# Fitting a nanobody to peptide deformylase

How can one binder satisfy greasy side chains, exposed backbone and charged groups within a single site? Peptide deformylase from Candidatus Shapirobacteria presents all three. Burying nonpolar surface is generally favorable, but polar groups that lose their water need new partners.

The structures and outcomes described here all come from computation, and none has been measured in an experiment.

Target sequence: MFFSKMIKLAMRSEIVMFPNKILRAKTKRIERVDEKLLEEIRKLKKILEESENGAGLAATQIGISKSFLGIKDKGEVKILINPIMEASFGEKVYPKIISEGGGESDFLEGCLSFPDLYGTVKRFLKIKVSWEEVKNKKLETRHETLEGFEAIVWQHEEDHLRGVLFVDHIKEEGGKFYYWKDKEKIKVDVNEILVKEK

Starting nanobody: QVQLVESGGGLVQAGGSLRLSCAASGSSFSVYLMGWYRQAPGKQREVVATSSSGGPPDYADSVKGRFTISRDNDKNTVDLQMNNLKPEDTADYYCRAVFKYHDFGMVEYWGQGTQVTVSS

Predicted starting complex, target first:
Amino acid sequence: MFFSKMIKLAMRSEIVMFPNKILRAKTKRIERVDEKLLEEIRKLKKILEESENGAGLAATQIGISKSFLGIKDKGEVKILINPIMEASFGEKVYPKIISEGGGESDFLEGCLSFPDLYGTVKRFLKIKVSWEEVKNKKLETRHETLEGFEAIVWQHEEDHLRGVLFVDHIKEEGGKFYYWKDKEKIKVDVNEILVKEK
Amino acid sequence: QVQLVESGGGLVQAGGSLRLSCAASGSSFSVYLMGWYRQAPGKQREVVATSSSGGPPDYADSVKGRFTISRDNDKNTVDLQMNNLKPEDTADYYCRAVFKYHDFGMVEYWGQGTQVTVSS
Repeated sequence: MFFSKMIKLAMRSEIVMFPNKILRAKTKRIERVDEKLLEEIRKLKKILEESENGAGLAATQIGISKSFLGIKDKGEVKILINPIMEASFGEKVYPKIISEGGGESDFLEGCLSFPDLYGTVKRFLKIKVSWEEVKNKKLETRHETLEGFEAIVWQHEEDHLRGVLFVDHIKEEGGKFYYWKDKEKIKVDVNEILVKEK
Repeated sequence: QVQLVESGGGLVQAGGSLRLSCAASGSSFSVYLMGWYRQAPGKQREVVATSSSGGPPDYADSVKGRFTISRDNDKNTVDLQMNNLKPEDTADYYCRAVFKYHDFGMVEYWGQGTQVTVSS
């Protein structure tokens, strides 16, 4: 509890919170690897590694207007430069958690830049993506097909690089939106949050 | 995935006791926020008791001192011991499990419920 709480407090001081304008930045492709980019990548990687339950983090969430993000993949942080969705499969759906007892429950998406806020967002559950990695100070392209939770995380983080926030989807789609307080979720109108943006 | 199955409900006289049990299947039970909720006919579902993975249990004011929630991470169960039952405790009782991905999301599971009837 104590050390975990201290780490979370330090991580929050480095994370950009809504309605900071940098969260609306539209990043441009990274065309070359320089020492500043390498330092920025190390910063993002460290912040995400130190998150106890973090799934991903975009560069704009740490104040960097460049096209890269980090995702935890099989216990390791992977840095994706210039990520691109090459293909999507099926329709966007609200992801569901299915109990063996026959019930369904919503997956409630959240974001480090919106503490204690969660909601339902339509996502593709299977996508084909590409990105670039730094190898010998150059960018090399990689491809992967992502499914389920990994696909959801990728889409959430890539949205950040285009200035798109999960609350935008909730407003557009009429999704459910909640504030977590005292071990309960409380319904919130997403427009109450969006009005804070000037 | 997690499945929750409640048991132990039934008919009991006022002043009596019942013990409800919620069996959870799946991994990582110990990290879940567990809770018991109830819904009386014509009313909204309300919290009865919660058991977090790292803190003291919490109780609704109406049951404090009469009900005790307990967790057994070896059996993957969360129980609700209900003493000094009153007719107003009559409801369907539901088990709830919540896991928060602190940085990304939340997952919530509900059981199918078990009926408690307290006769006067």

Residues are numbered sequentially along each chain, without an antibody numbering scheme. The nanobody initially makes most of its contacts through CDR3, its third binding loop. Each trial alters the baseline, meaning the best design so far, and is compared with it.

## Trial 1: Glu108Asp

What comes of shortening an acidic side chain in CDR3? Glu108Asp is predicted to boost binding greatly and becomes the baseline.

Aspartate keeps the salt bridge to target Lys185 and now packs against it, while a backbone hydrogen bond to target Ser105 disappears. Elsewhere, binder Val2 and Phe29 gain contact with target Ile97, and binder Tyr37 leaves target Glu184. The shorter link may let the nanobody settle more favorably.

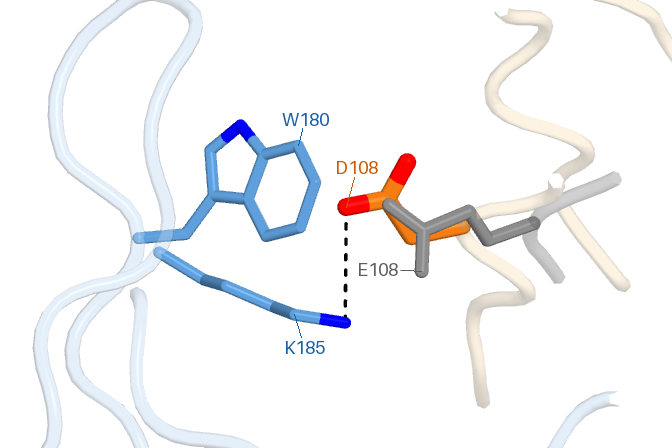
Glu108Asp beside target Trp180 and Lys185, with the old side chain gray, the new one orange and target residues blue. These views use one predicted model apiece and draw its polar contacts as dashes; only those that persist from model to model count as bonds in the text.

## Trial 2: His102Arg + Asp108Glu

What if CDR3 gains an arginine and recovers its glutamate? The pair underperforms badly in silico and is dropped.

The pose shifts, and binder residue 102 trades target Ala55 for Asn53 and Leu112. Glu108 regains its bond to target Ser105, but the recently gained contacts with target Ile97 vanish. Undoing the first trial plausibly explains the loss, though arginine could contribute.

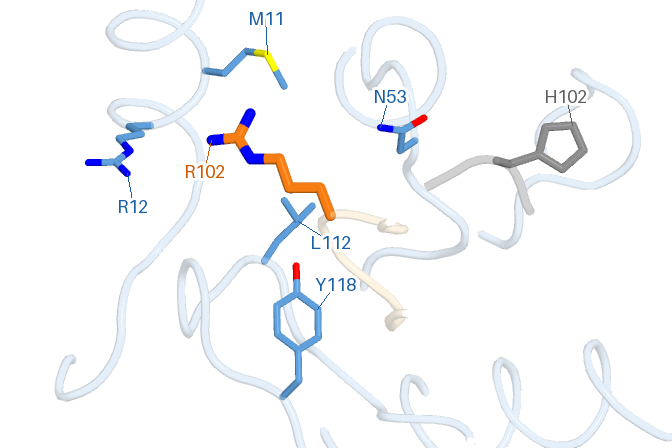
His102Arg near target Asn53 and Leu112, with the old binder overlaid on the new pose.

## Trial 3: Tyr101Trp + Phe104Arg

How does CDR3 fare with one ring enlarged and another replaced by a charge? This variant is far less likely to bind, by the model.

Trp101 retains tyrosine's partners, target Phe107 and Phe149, and adds Ala55 and Val153. Arg104 leaves phenylalanine's pocket, lined by target Phe107, Ile152, Val153 and His156, for a salt bridge with target Glu157. Lost nonpolar packing is a likely cause, but neither change is isolated.

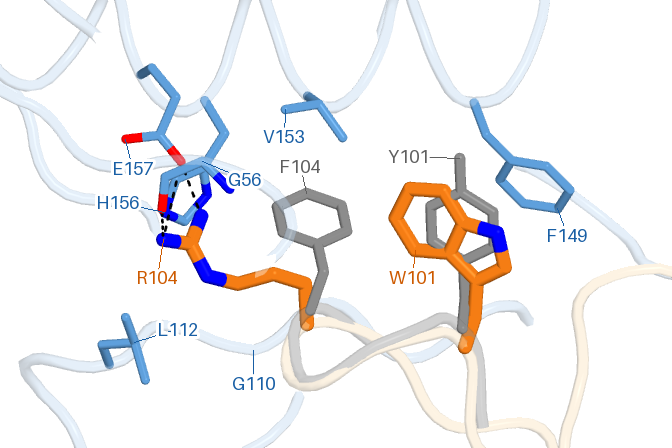
Tyr101Trp + Phe104Arg among target Phe149, Val153, His156 and Glu157.

## Trial 4: His102Gly + Met106Ala

What follows from trimming two CDR3 side chains? Doing so is predicted to diminish binding sharply, and the nanobody cannot be placed reliably.

In the baseline, His102 touches target Ala55, while Met106 lies against target Tyr118 and Trp180. Removing that packing and loosening the loop with glycine could both matter.

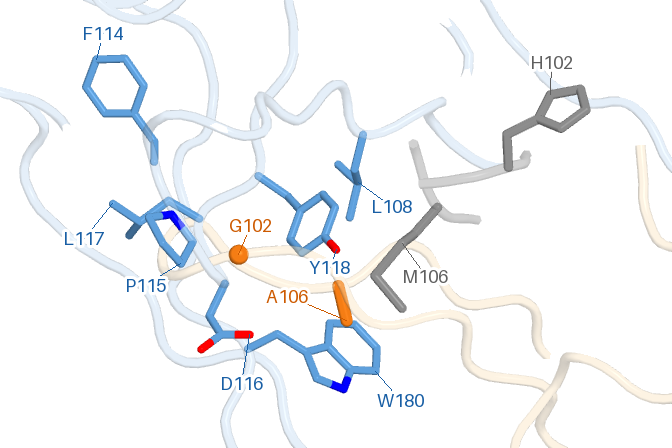
His102Gly + Met106Ala overlaid on the earlier pose, near target Leu108, Tyr118 and Trp180.

## Trial 5: Phe104Gln

How does a polar amide compare with a ring in CDR3? Phe104Gln underperforms by a wide margin in silico.

Glutamine preserves the backbone hydrogen bond to target Gly110 and adds bonds to target Ala55, Gly56 and Glu157. However, it gives up target Phe107, Ile152, Val153 and His156. This lone change suggests that extra hydrogen bonds cannot repay the cost of emptying the pocket.

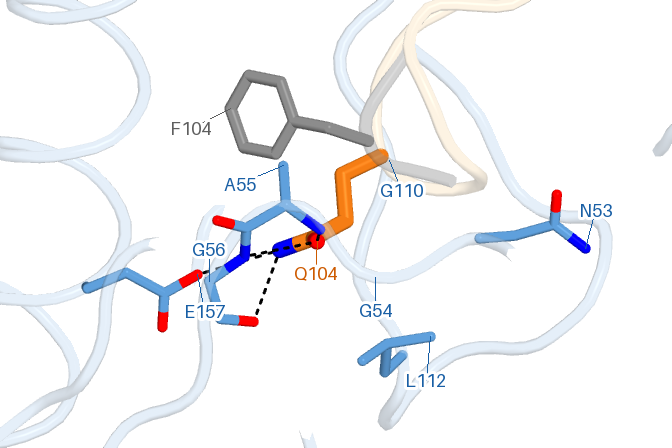
Phe104Gln with target Ala55, Gly56, Gly110 and Glu157.

## Trial 6: Gly54Ala + Arg96Asn

What happens when CDR2 gains a methyl group and CDR3 loses a positive charge? By the model, binding becomes much less likely, and no dependable pose emerges.

Binder Gly54 has no steady partner in the baseline, whereas Arg96 hydrogen-bonds to the backbone of target Lys183. Asparagine may be too short to reach, or alanine may strain CDR2.

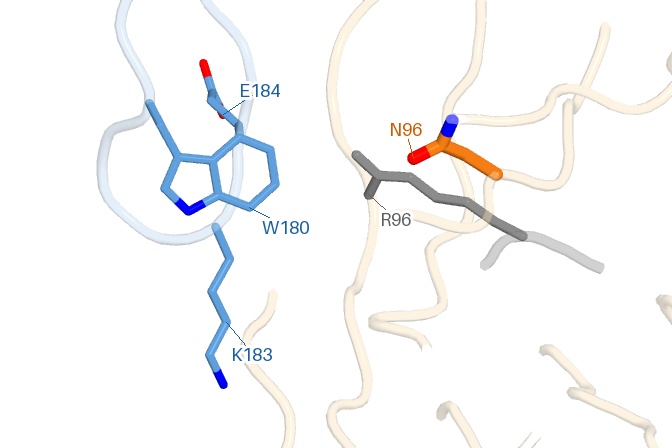
Arg96Asn with target Trp180, Lys183 and Glu184.

## Trial 7: Tyr101Val

What does a small, branched side chain do in place of this CDR3 tyrosine? Tyr101Val is predicted to diminish binding greatly.

Valine still touches target Phe107 and Phe149, so its partners alone do not explain the result. Nearby contacts rearrange, with binder Phe29 losing target Phe149, which hints that the larger ring helps organize its neighbors.

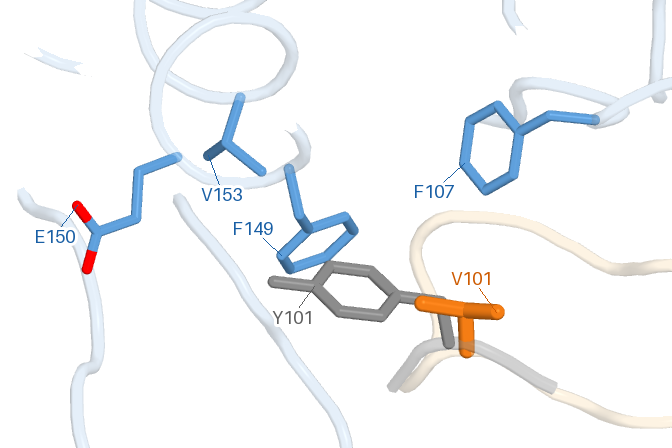
Tyr101Val beside target Phe107, Phe149 and Val153.

## Trial 8: Ser28Glu + Ser52Val

What is the effect of replacing a serine in each of CDR1 and CDR2? The pair outperforms the baseline in silico, and both changes carry forward.

Neither serine has a steady target contact. Val52 now rests against target Lys183, perhaps using lysine's hydrocarbon stem, while Glu28 only grazes target Phe149. Binder Asp108 loses its packing against target Lys185. The gain cannot be assigned to either change alone.

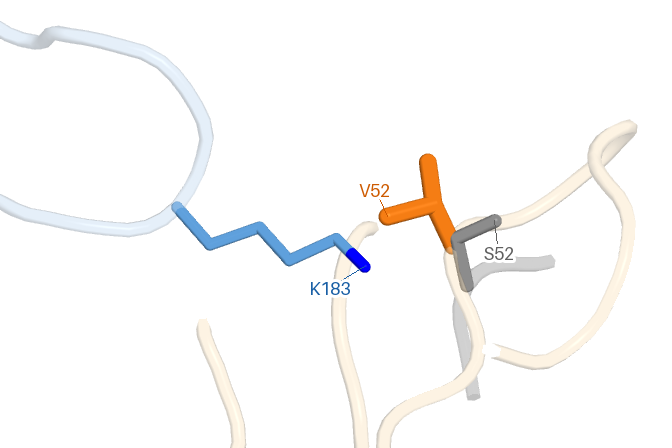
Ser52Val next to target Lys183.

## Trial 9: Tyr101Arg + Phe104Leu

How do arginine and leucine serve in place of two CDR3 rings? The model makes this variant far less likely to bind.

Arg101 keeps target Phe149 but loses Phe107. Leu104 still reaches target Val153 and His156, yet loses Phe107, Ile152 and the backbone bond to Gly110. Greasiness without the ring's shape may be insufficient, although the accompanying arginine clouds that reading.

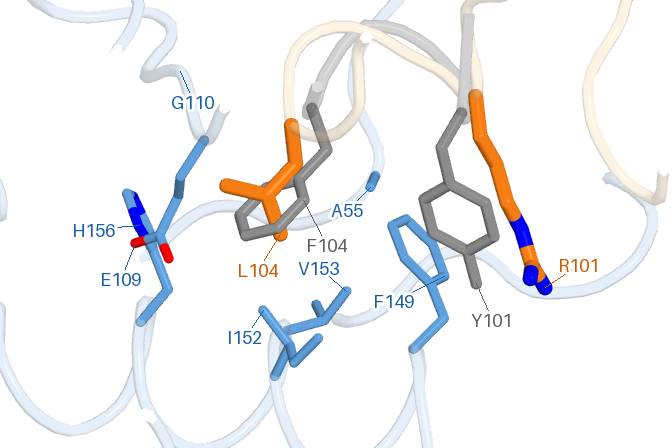
Tyr101Arg + Phe104Leu among target Gly110, Phe149, Ile152, Val153 and His156.

## Trial 10: Lys100Leu + His102Lys

What if CDR3 loses a lysine at one position and gains one nearby? Together these changes are predicted to boost binding, and they join the baseline.

Lys100 has no steady partner, but Leu100 meets target Phe3, as binder Tyr32 and Met106 now do. Lys102 keeps histidine's contact with target Ala55, adds target Gly54 and hydrogen-bonds to the backbone of target Lys72. The nonpolar cluster, the new bond or both may be responsible.

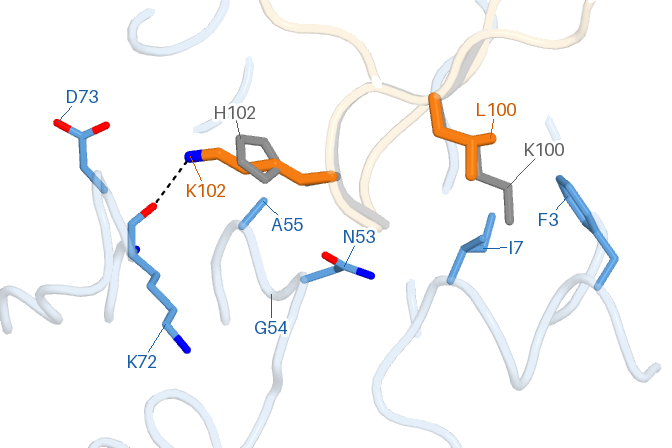
Lys100Leu + His102Lys with target Phe3, Gly54, Ala55 and Lys72.

## Trial 11: Val52Ile + Lys102Arg

Where do two conservative swaps in CDR2 and CDR3 lead? Predicted binding is essentially unchanged, so the baseline stays.

Ile52 contacts target Lys183 as valine does. Arg102 loses target Gly54 but keeps Ala55 and the bond to the Lys72 backbone. Both positions seem to accept similar chemistry, which also points toward Asp108Glu as the problem in trial 2.

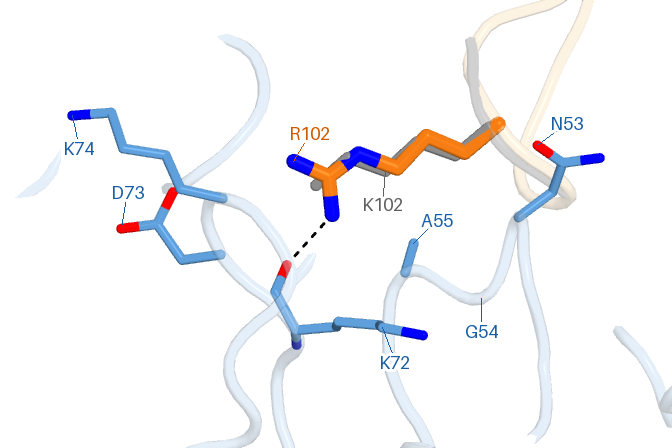
Lys102Arg near target Gly54, Ala55 and Lys72.

## Trial 12: Asp103Gly

What results from removing an acidic CDR3 side chain altogether? Asp103Gly underperforms in silico.

Glycine retains the backbone bond to target Asn53, but loses aspartate's packing against target Asn53 and Gly54 and its hydrogen bond to the Ala55 backbone. Binder Tyr32 and Met106 also leave target Phe3, suggesting that aspartate helps hold the wider interface in place.

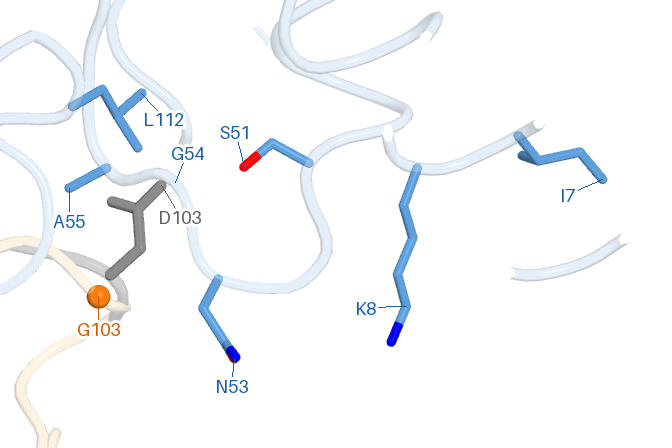
Asp103Gly beside target Asn53, Gly54 and Ala55.

## Trial 13: Leu33Phe + Leu100Tyr

How do aromatic rings compare with leucines in CDR1 and CDR3? This pair is less likely to bind, by the model.

Phe33 keeps leucine's contact with target Lys183. Tyr100 abandons target Phe3 and merely brushes Tyr118 and Trp180, while binder Met106 also loses Phe3. Disruption of that cluster is a reasonable explanation, though Phe33 may share the blame.

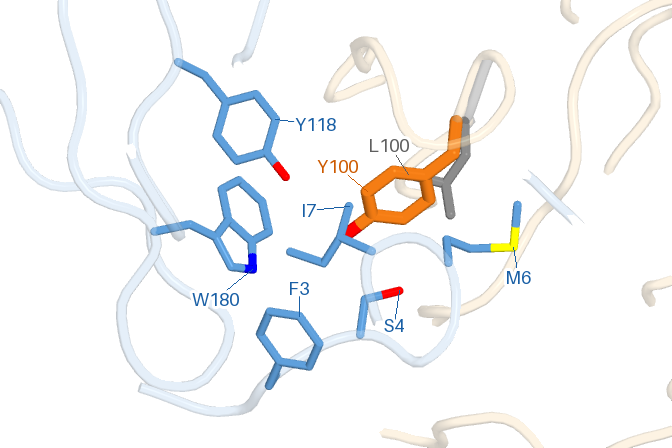
Leu100Tyr with target Phe3, Tyr118 and Trp180.

## Trial 14: Tyr32Ile + Val107Ala

What do smaller side chains in CDR1 and CDR3 bring? The combination is predicted to diminish binding.

Ile32 maintains contact with target Phe3. Ala107 still touches target Ile97 but no longer spans to Phe107 as valine does. New hydrogen bonds from binder Asp108 and Tyr109 apparently fail to offset the thinner packing, although neither change is tested alone.

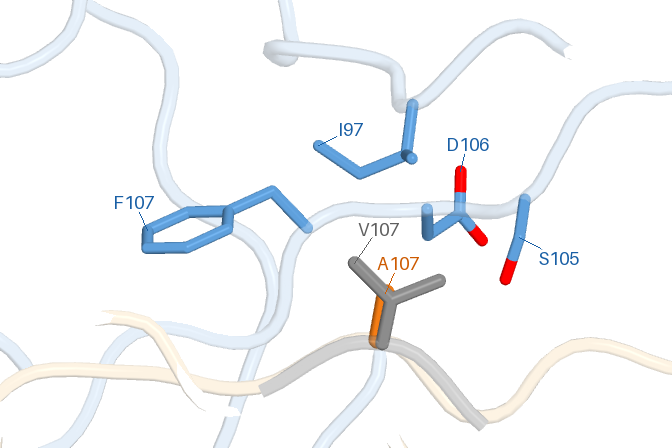
Val107Ala near target Ile97, Ser105 and Phe107.

## Trial 15: Val52Arg + Gly105Leu

What happens with added bulk in CDR2 and CDR3? The variant underperforms severely in silico and yields no trustworthy pose.

In the baseline, Gly105 skims the target strand from Phe107 to Gly110, where leucine may find no room. Arg52 would also put a positive charge near valine's partner, target Lys183. Either effect could account for the loss.

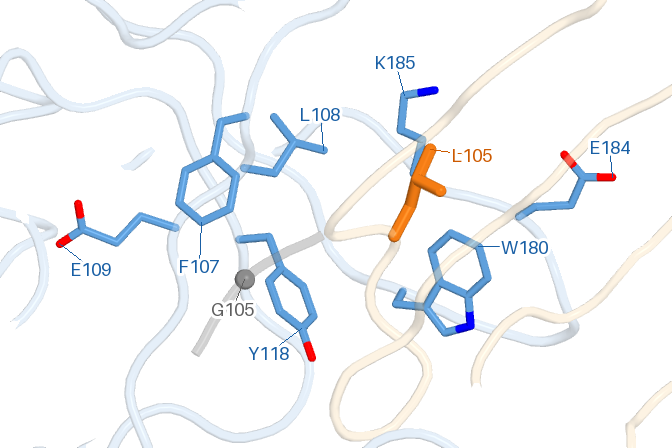
Gly105Leu overlaid on the earlier pose, near target Phe107, Leu108 and Glu109.

## What this target wants from a binder

The best design comes from trial 10 and carries Ser28Glu + Ser52Val + Lys100Leu + His102Lys + Glu108Asp. By the model, it is far more likely to bind than the starting nanobody, and its interface is predicted with confidence.

Final sequence: QVQLVESGGGLVQAGGSLRLSCAASGSEFSVYLMGWYRQAPGKQREVVATSVSGGPPDYADSVKGRFTISRDNDKNTVDLQMNNLKPEDTADYYCRAVFLYKDFGMVDYWGQGTQVTVSS

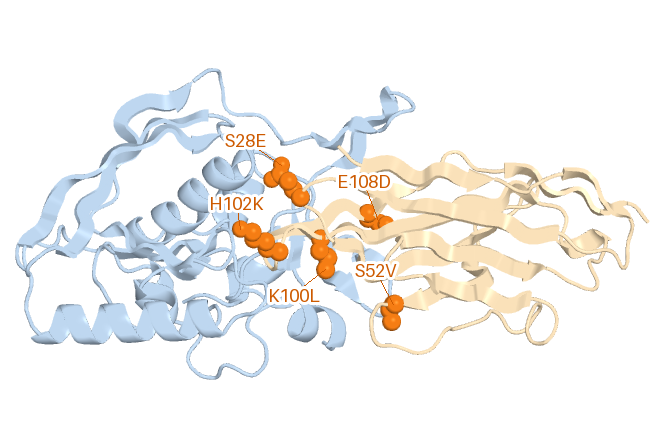
The final complex, with the target pale blue, the binder pale orange and side chains that differ from the start as orange spheres.

The predictions favor a CDR3 that combines nonpolar packing with bonds to the target's backbone. Aromatic Phe104 fills the pocket by target Ile152, Val153 and His156, while Tyr101 covers target Phe107 and Phe149. Nonpolar Leu100 and Met106 gather around target Phe3, and Val107 spans target Ile97 and Phe107.

Among the binder's polar positions, the predictions favor aspartate at 103, lysine or arginine at 102, and the shorter acid at 108, facing target Lys185. Around target Lys183, they support valine or isoleucine at binder position 52 and keeping Arg96.

They argue against a polar residue at 104, valine at 101 and glycine at 103. With less certainty, since these changes come in pairs, they also discourage trimming binder positions 106 or 107, putting a ring at 100, and crowding Gly105.